The target is a nuclear pore complex subunit from Bacteroidota.

Target sequence: MEKFIKEATYRTPAVTCDAETGIIDIRGKSTPENTYSFYQPLTEWIIQYINAPQPETVMTIELEYVNTSSSKWLYSIFKELSKLNTDTTKLTITWNYSDEDIEEVGKDLGSMLNLTMIFVEIPE

Starting binder sequence: NRRLRRQARNLVHKLLLLILVFRDMPEVNDHLFRMYESAFRELRRVSRRIADAGDEDDGDFLRIVRRYIRFLRRYLPYLRRRYRRQNQ

Predicted starting complex, target first:
Amino acid sequence: MEKFIKEATYRTPAVTCDAETGIIDIRGKSTPENTYSFYQPLTEWIIQYINAPQPETVMTIELEYVNTSSSKWLYSIFKELSKLNTDTTKLTITWNYSDEDIEEVGKDLGSMLNLTMIFVEIPE
Amino acid sequence: NRRLRRQARNLVHKLLLLILVFRDMPEVNDHLFRMYESAFRELRRVSRRIADAGDEDDGDFLRIVRRYIRFLRRYLPYLRRRYRRQNQ
């Protein structure tokens, strides 16, 4: 399947998804007015990916800002990806943060899904 | 009170996020229902601690938080009815 690549904008993060490597990377700011139009295509890509995943899938999130509706989309994306935690496949989600408020969003998402995540503090 | 204000803000965000998740669920998950109840109780507790500290600089913040508490409280009976109905 083809890579999913979006350039960052003022209101939306950069996204890189590569099915050949199992790498999913989302970074920047996520404050779009219409989160559906941004996140729905990414969610569709992920649903297709999990039908034939790599043995290891590594997701990295590094957001400076995230609005509530973006967080709900991340909840949905993490829920789909959590299906990769099986006897034969593994999911690793790393949540990079420099702001305690962003750290808390990641911890809430993990708690809501009973999903183990890696939290890494980064410099501002 | 900066830490208490941050805690209250984060609890409001968590509760609003939970509402968005519940909106898309056909049935209310017990784990998330308990998270909502627990987070709401904690928000009330933190808000009371801020008020009891008596810092006049927190007045506008407390007004905003209390508006959220009124909204979030009204959502509870709706969730409880959904939860009880699905378990019949």

All structures and effects on binding below are computed, not measured, and may be mistaken.

The first design combines L18W and V21K, which are predicted to make the binder bind far worse. In the starting design, both positions on helix 1 touch the target's Met112, and Val21 also meets its Tyr75. The altered binder cannot be placed reliably. A bulky ring or a charge may suit this hydrophobic patch poorly, and the starting sequence remains the working design.

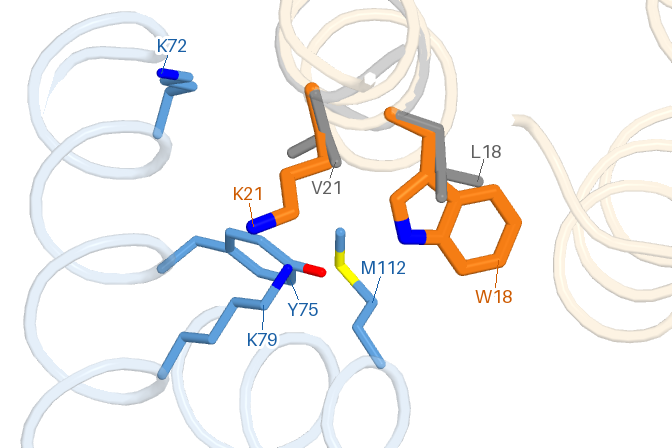
V21K and L18W laid onto the earlier pose near target Lys72, Tyr75, Lys79 and Met112, with old side chains gray, new ones orange and target residues blue. Here and below, any dashes link polar atoms that lie close in one sampled model; the text counts only contacts that most of the models share.

Here E56P is examined. Predicted binding is essentially unaffected by it. Neither glutamate nor proline at this spot on the binder's helix 3 keeps up any contact with the target, and the change is not kept.

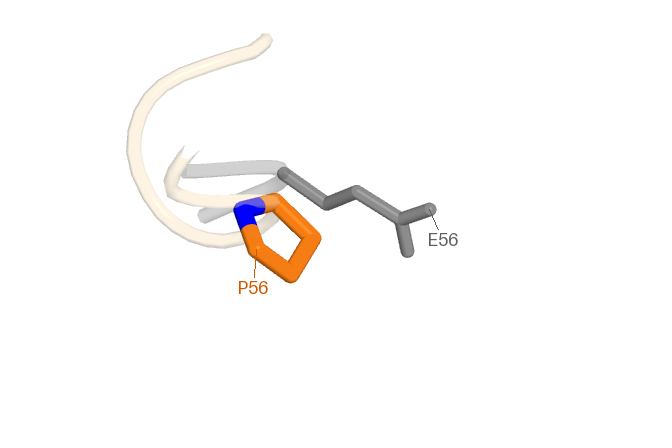
E56P, with no target residue close enough to draw.

With D24E and L32A, computed binding comes out far weaker than for the working design. On helix 1, the binder's longer Glu24 still touches target Lys72 but loses the salt bridge that Asp24 makes. On helix 2, Ala32 no longer reaches target Met112. The binder's Val21 also loses Met112, and its His31 loses target Asn114. Either change could be responsible, and both are dropped.

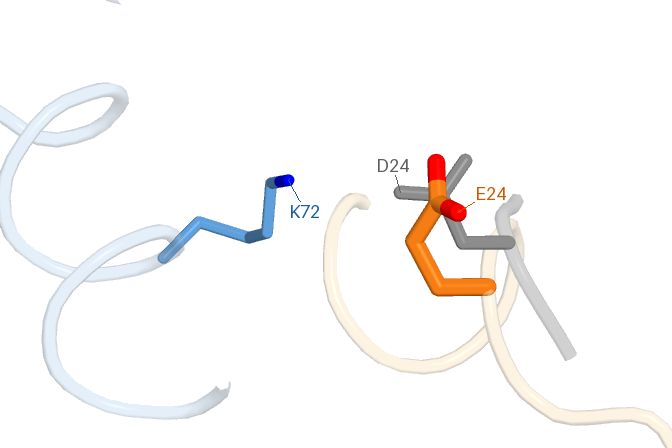
D24E beside target Lys72.

Y83W is expected to make the binder bind much as before. This helix 3 position has no lasting contact with the target with either aromatic ring, and the working design keeps Tyr83.

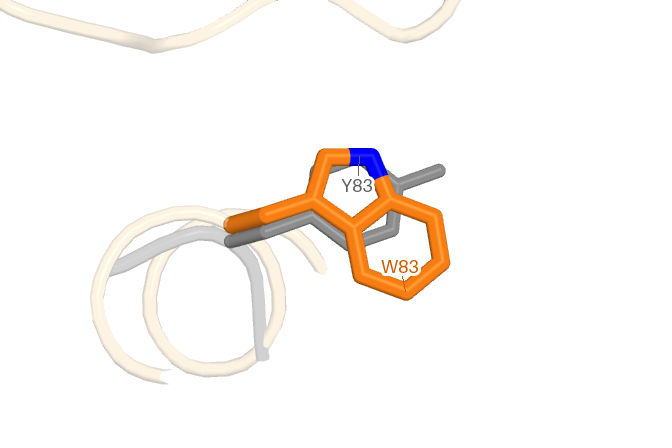
Y83W, with no target residue within drawing range.

The next design examines L20I. Modelled binding is greatly diminished by it. On the binder's helix 1, isoleucine lies against target Thr68 and Lys72 just as leucine does, so the contacts do not explain the loss. Branching nearer the backbone may fit less well, and Leu20 stays.

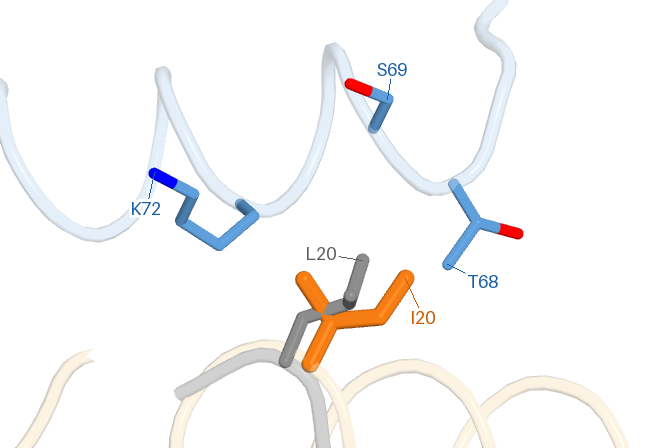
L20I near target Thr68, Ser69 and Lys72.

With L17Q and L18I, predicted binding comes out far weaker than for the working design. The binder's Leu17 nestles among target Ser71, Lys72 and Met112, and its neighbour Leu18 also touches Met112. No dependable binding arrangement emerges for the new pair. Burying a polar amide could be costly, though the isoleucine may contribute too, and both leucines are retained.

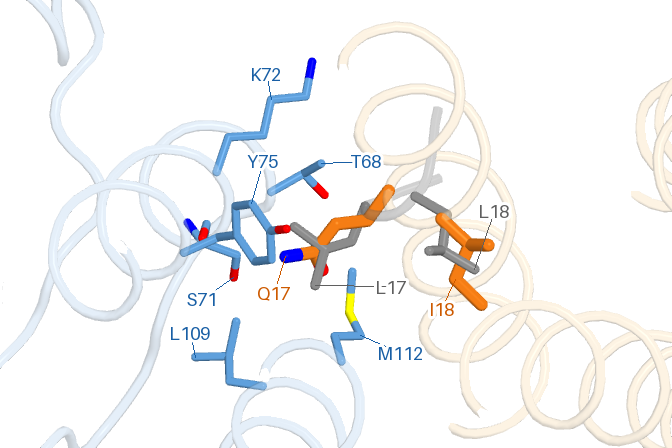
L17Q and L18I among target Thr68, Ser71, Lys72, Tyr75, Leu109 and Met112.

L18F alone is predicted to make the binder bind worse. Phenylalanine rests against target Met112 as leucine does and gains no new partner. The contacts leave the loss unexplained, although a flat, rigid ring may fit this space less comfortably. The working design keeps Leu18.

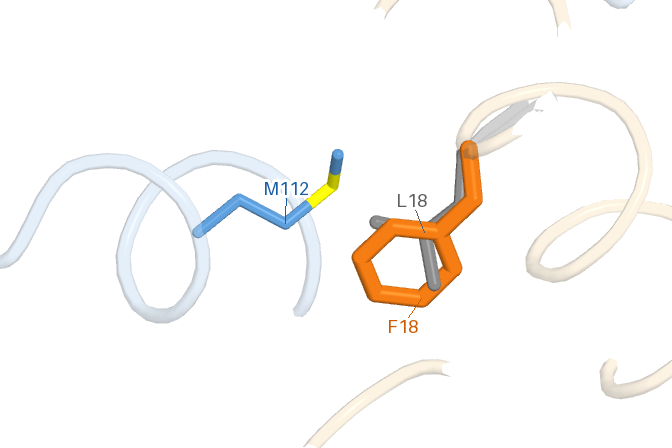
L18F beside target Met112.

Here L32A and M35I are examined together. Computed binding is sharply diminished by them. On the binder's helix 2, Ala32 loses target Met112, while Ile35 keeps Met112 but gives up target Ser111. The binder's Val21 also parts from Met112, and a new hydrogen bond from its His13 to target Thr68 does not compensate. Both designs containing L32A fare badly, which suggests that enclosing Met112 matters, but neither isolates that change. The pair is dropped.

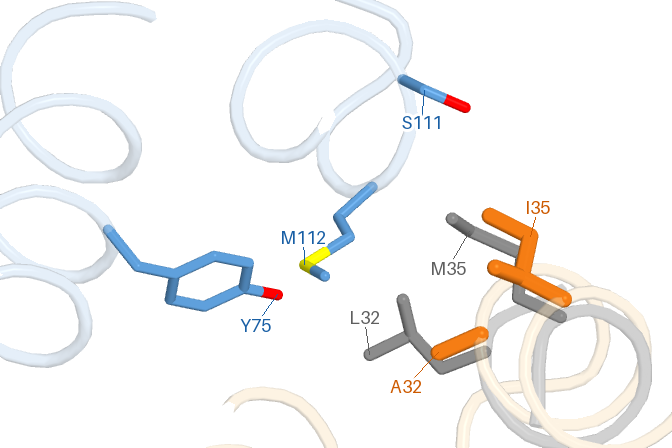
M35I and L32A near target Tyr75, Ser111 and Met112.

With N10D, modelled binding comes out far weaker than for the working design. Asn10 on the binder's helix 1 leans against target Glu104, whereas the aspartate version has no trustworthy placement. The two side chains are almost the same size, so repulsion from this acidic stretch of the target is a likely cause. Asn10 stays.

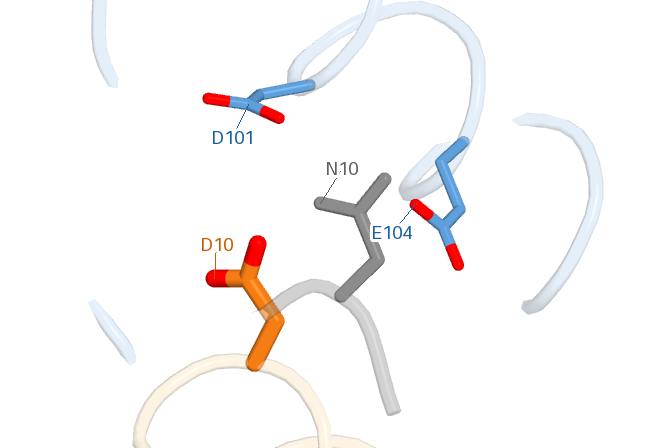
N10D near target Asp101 and Glu104.

V21F is predicted to make the binder bind far worse. Its Val21 fits against target Tyr75 and Met112, and with phenylalanine the complex becomes too uncertain to read contacts from. Both side chains are hydrophobic, which points to size or shape as the problem. The valine is kept.

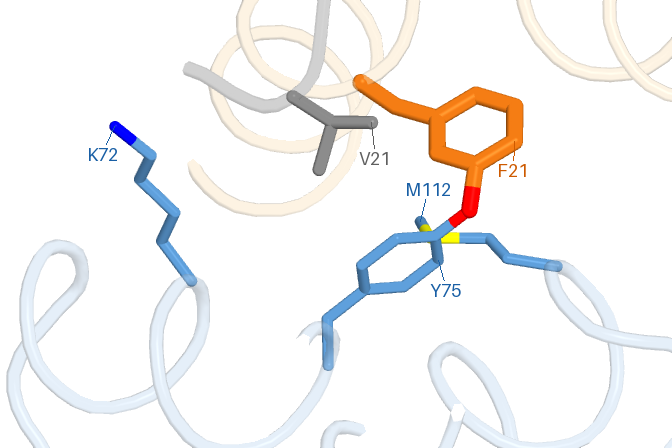
V21F near target Lys72, Tyr75 and Met112.

This design examines N10H with L20K. Predicted binding is diminished by the pair. The binder's His10 keeps the contact with target Glu104 and also touches and hydrogen-bonds to Asp108. Its Lys20 keeps target Thr68 and Lys72 and adds Ser69. These gains do not account for the result, though placing one lysine beside another may carry an electrostatic cost. Neither change is carried forward.

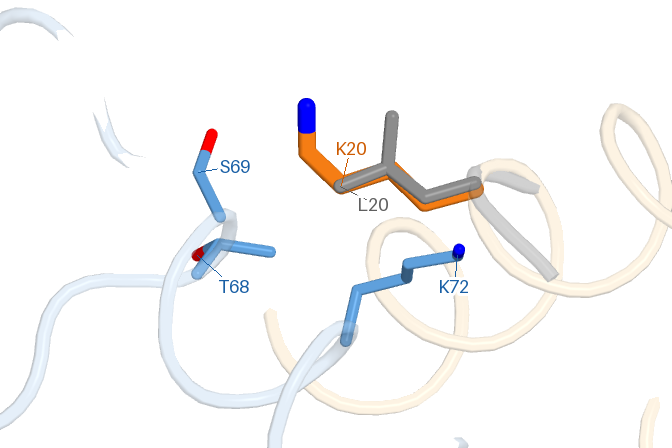
L20K near target Thr68, Ser69 and Lys72.

With H13F and A53V, computed binding comes out stronger than for the working design. On helix 1, the binder's His13 touches target Thr68 and Val105, and Phe13 holds both while extending to Asn67 and Ser71. Position 53, on helix 2, has no stable target contact before or after. Fuller packing by the more hydrophobic ring is a plausible explanation, but neither change is tested alone. Both enter the working design.

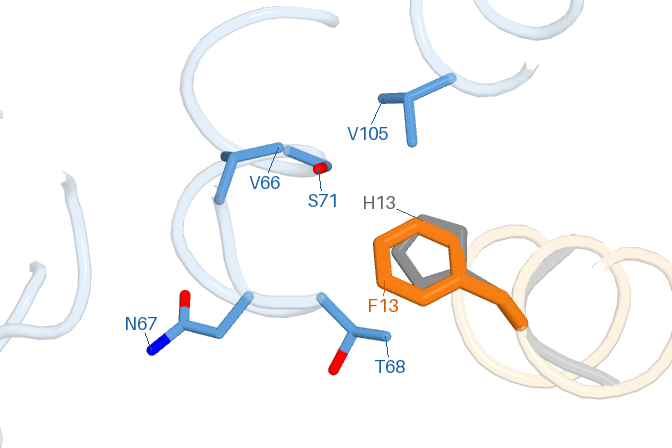
H13F among target Val66, Asn67, Thr68, Ser71 and Val105.

L20F is expected to make this updated binder bind far worse. Its Leu20 lies against target Thr68, Ser69 and Lys72, whereas phenylalanine shifts to Lys72 and Tyr75. The binder's Phe13, Val21 and Asp24 lose their packing against target Asn67, Met112 and Lys72, respectively. New contacts from its Arg6 and Asn10 to target Asp101, and from its His31 to target Ser111, do not make up for this. The ring may push helix 1 out of place, and Leu20 stays.

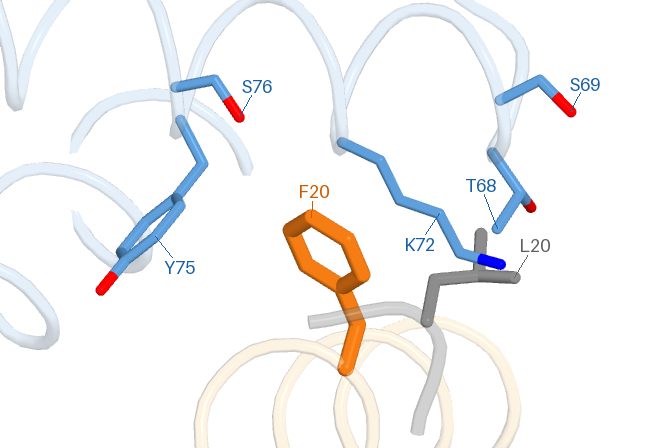
L20F near target Thr68, Ser69, Lys72, Tyr75 and Ser76.

Here L17A is examined. Modelled binding is greatly diminished by it, and the binder no longer settles convincingly on the target. A methyl group probably cannot fill the space that leucine occupies among target Ser71, Lys72 and Met112. The change is discarded.

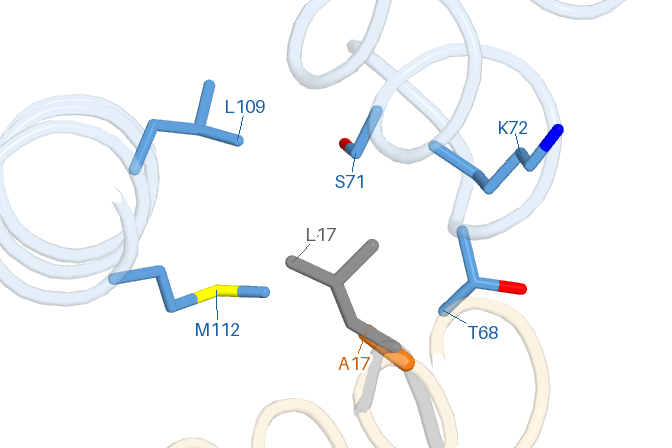
L17A laid onto the earlier pose, with target Thr68, Ser71, Lys72, Leu109 and Met112.

With N1S and E56P, predicted binding comes out about equal to that of the working design. Neither position 1, in the binder's opening loop, nor position 56, on helix 3, engages the target consistently before or after. Neither change is adopted.

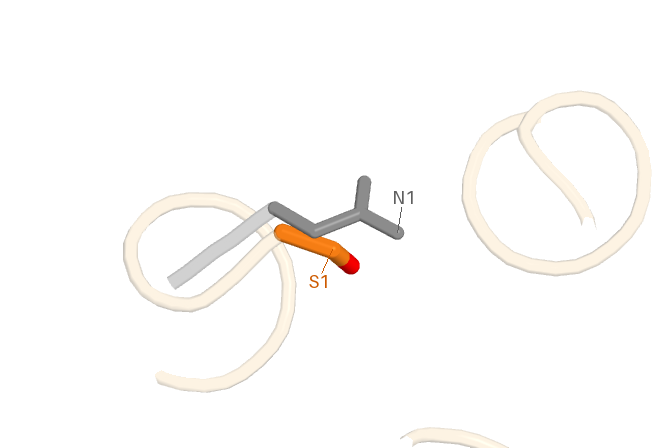
N1S, with no target residue near enough to show.

L17Y is computed to make the binder bind far worse. Leucine's fit against target Ser71, Lys72 and Met112 gives way to an unreliable placement. Tyrosine is larger and carries a polar hydroxyl. Together with the alanine and glutamine designs, this suggests a site suited to a medium-sized hydrophobic side chain, and the binder keeps Leu17.

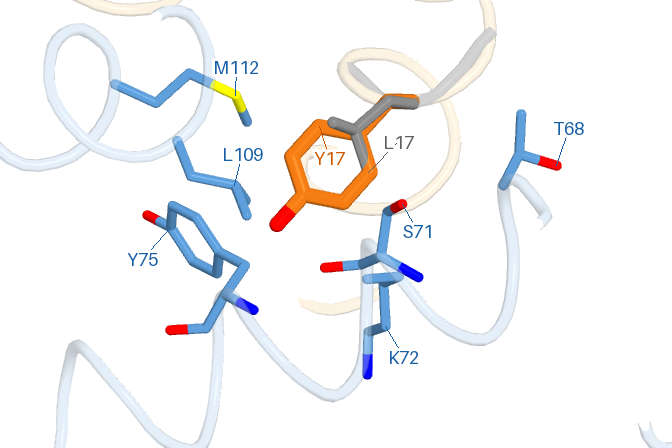
L17Y laid onto the earlier pose, with target Thr68, Ser71, Lys72, Tyr75, Leu109 and Met112.

The next design examines P77V. Predicted binding is enhanced by it. Neither proline nor valine at this position on the binder's helix 3 stays in touch with the target, so contacts do not explain the gain. Proline lacks the backbone amide hydrogen that a helix uses for hydrogen bonding, and replacing it may steady the fold. Val77 joins the working design.

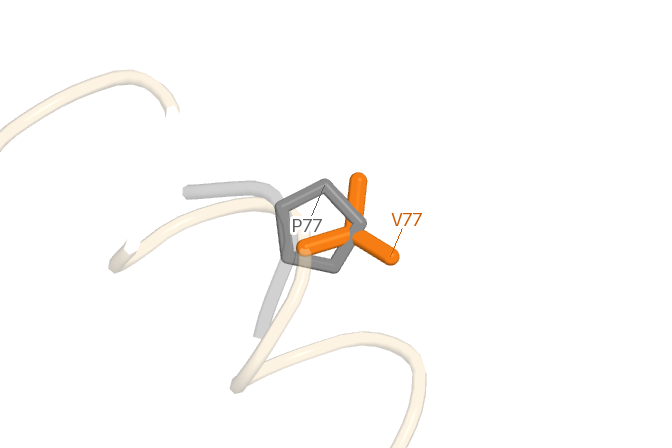
P77V, with no target residue close enough to draw.

With V21F and D24Q, modelled binding comes out far weaker than for the working design. The binder's Val21 touches target Tyr75 and Met112, and its Asp24 forms a salt bridge with target Lys72, but the new design cannot be positioned with any certainty. Glutamine lacks the charge for that bridge, yet V21F alone already does heavy damage, so the share of D24Q is unknown. Both changes are dropped.

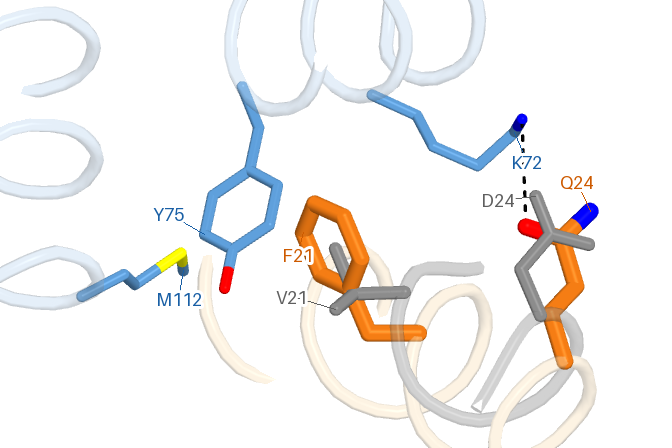
V21F and D24Q near target Lys72, Tyr75 and Met112.

The best design overall carries H13F, A53V and P77V. It is predicted to bind far better than the starting design, with a confidently modelled interface.

Final binder sequence: NRRLRRQARNLVFKLLLLILVFRDMPEVNDHLFRMYESAFRELRRVSRRIADVGDEDDGDFLRIVRRYIRFLRRYLVYLRRRYRRQNQ

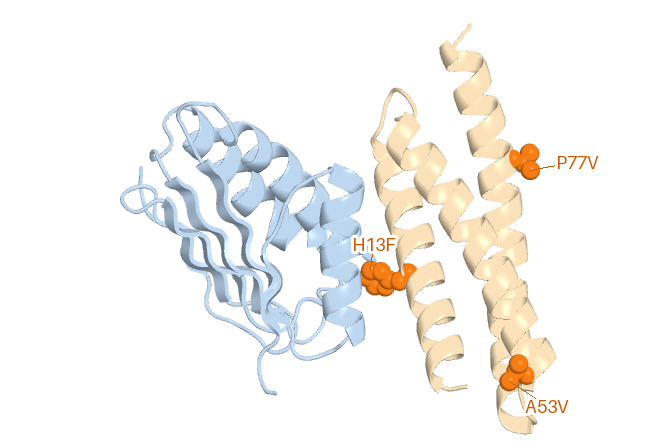
The whole final complex, with the target pale blue, the binder pale orange and the side chains that differ from the start as orange spheres.

Against this target, the predictions favor a closely fitted hydrophobic face on the binder's helix 1. Phe13 covers target Asn67, Thr68, Ser71 and Val105, leucine is preferred at binder positions 17, 18 and 20, and a compact valine suits position 21. Target Met112 is the hub, surrounded by the binder's Leu17, Leu18 and Val21 and by His31, Leu32 and Met35 from helix 2. His31 also hydrogen-bonds to the backbone of target Ser111.

Around that face, the favored design offers complementary charges. The binder's Arg6, Arg9 and Lys14 meet the target's acidic Asp99, Glu100, Asp101 and Asp108, its neutral Asn10 sits by target Glu104, and its Asp24 pairs with target Lys72. Away from the interface, valine is favored over proline at binder position 77. The predictions argue against a negative charge at binder position 10, aromatic rings at 17, 18, 20 or 21, isoleucine at 20, and shortening the leucine at 17 or, less certainly, at 32.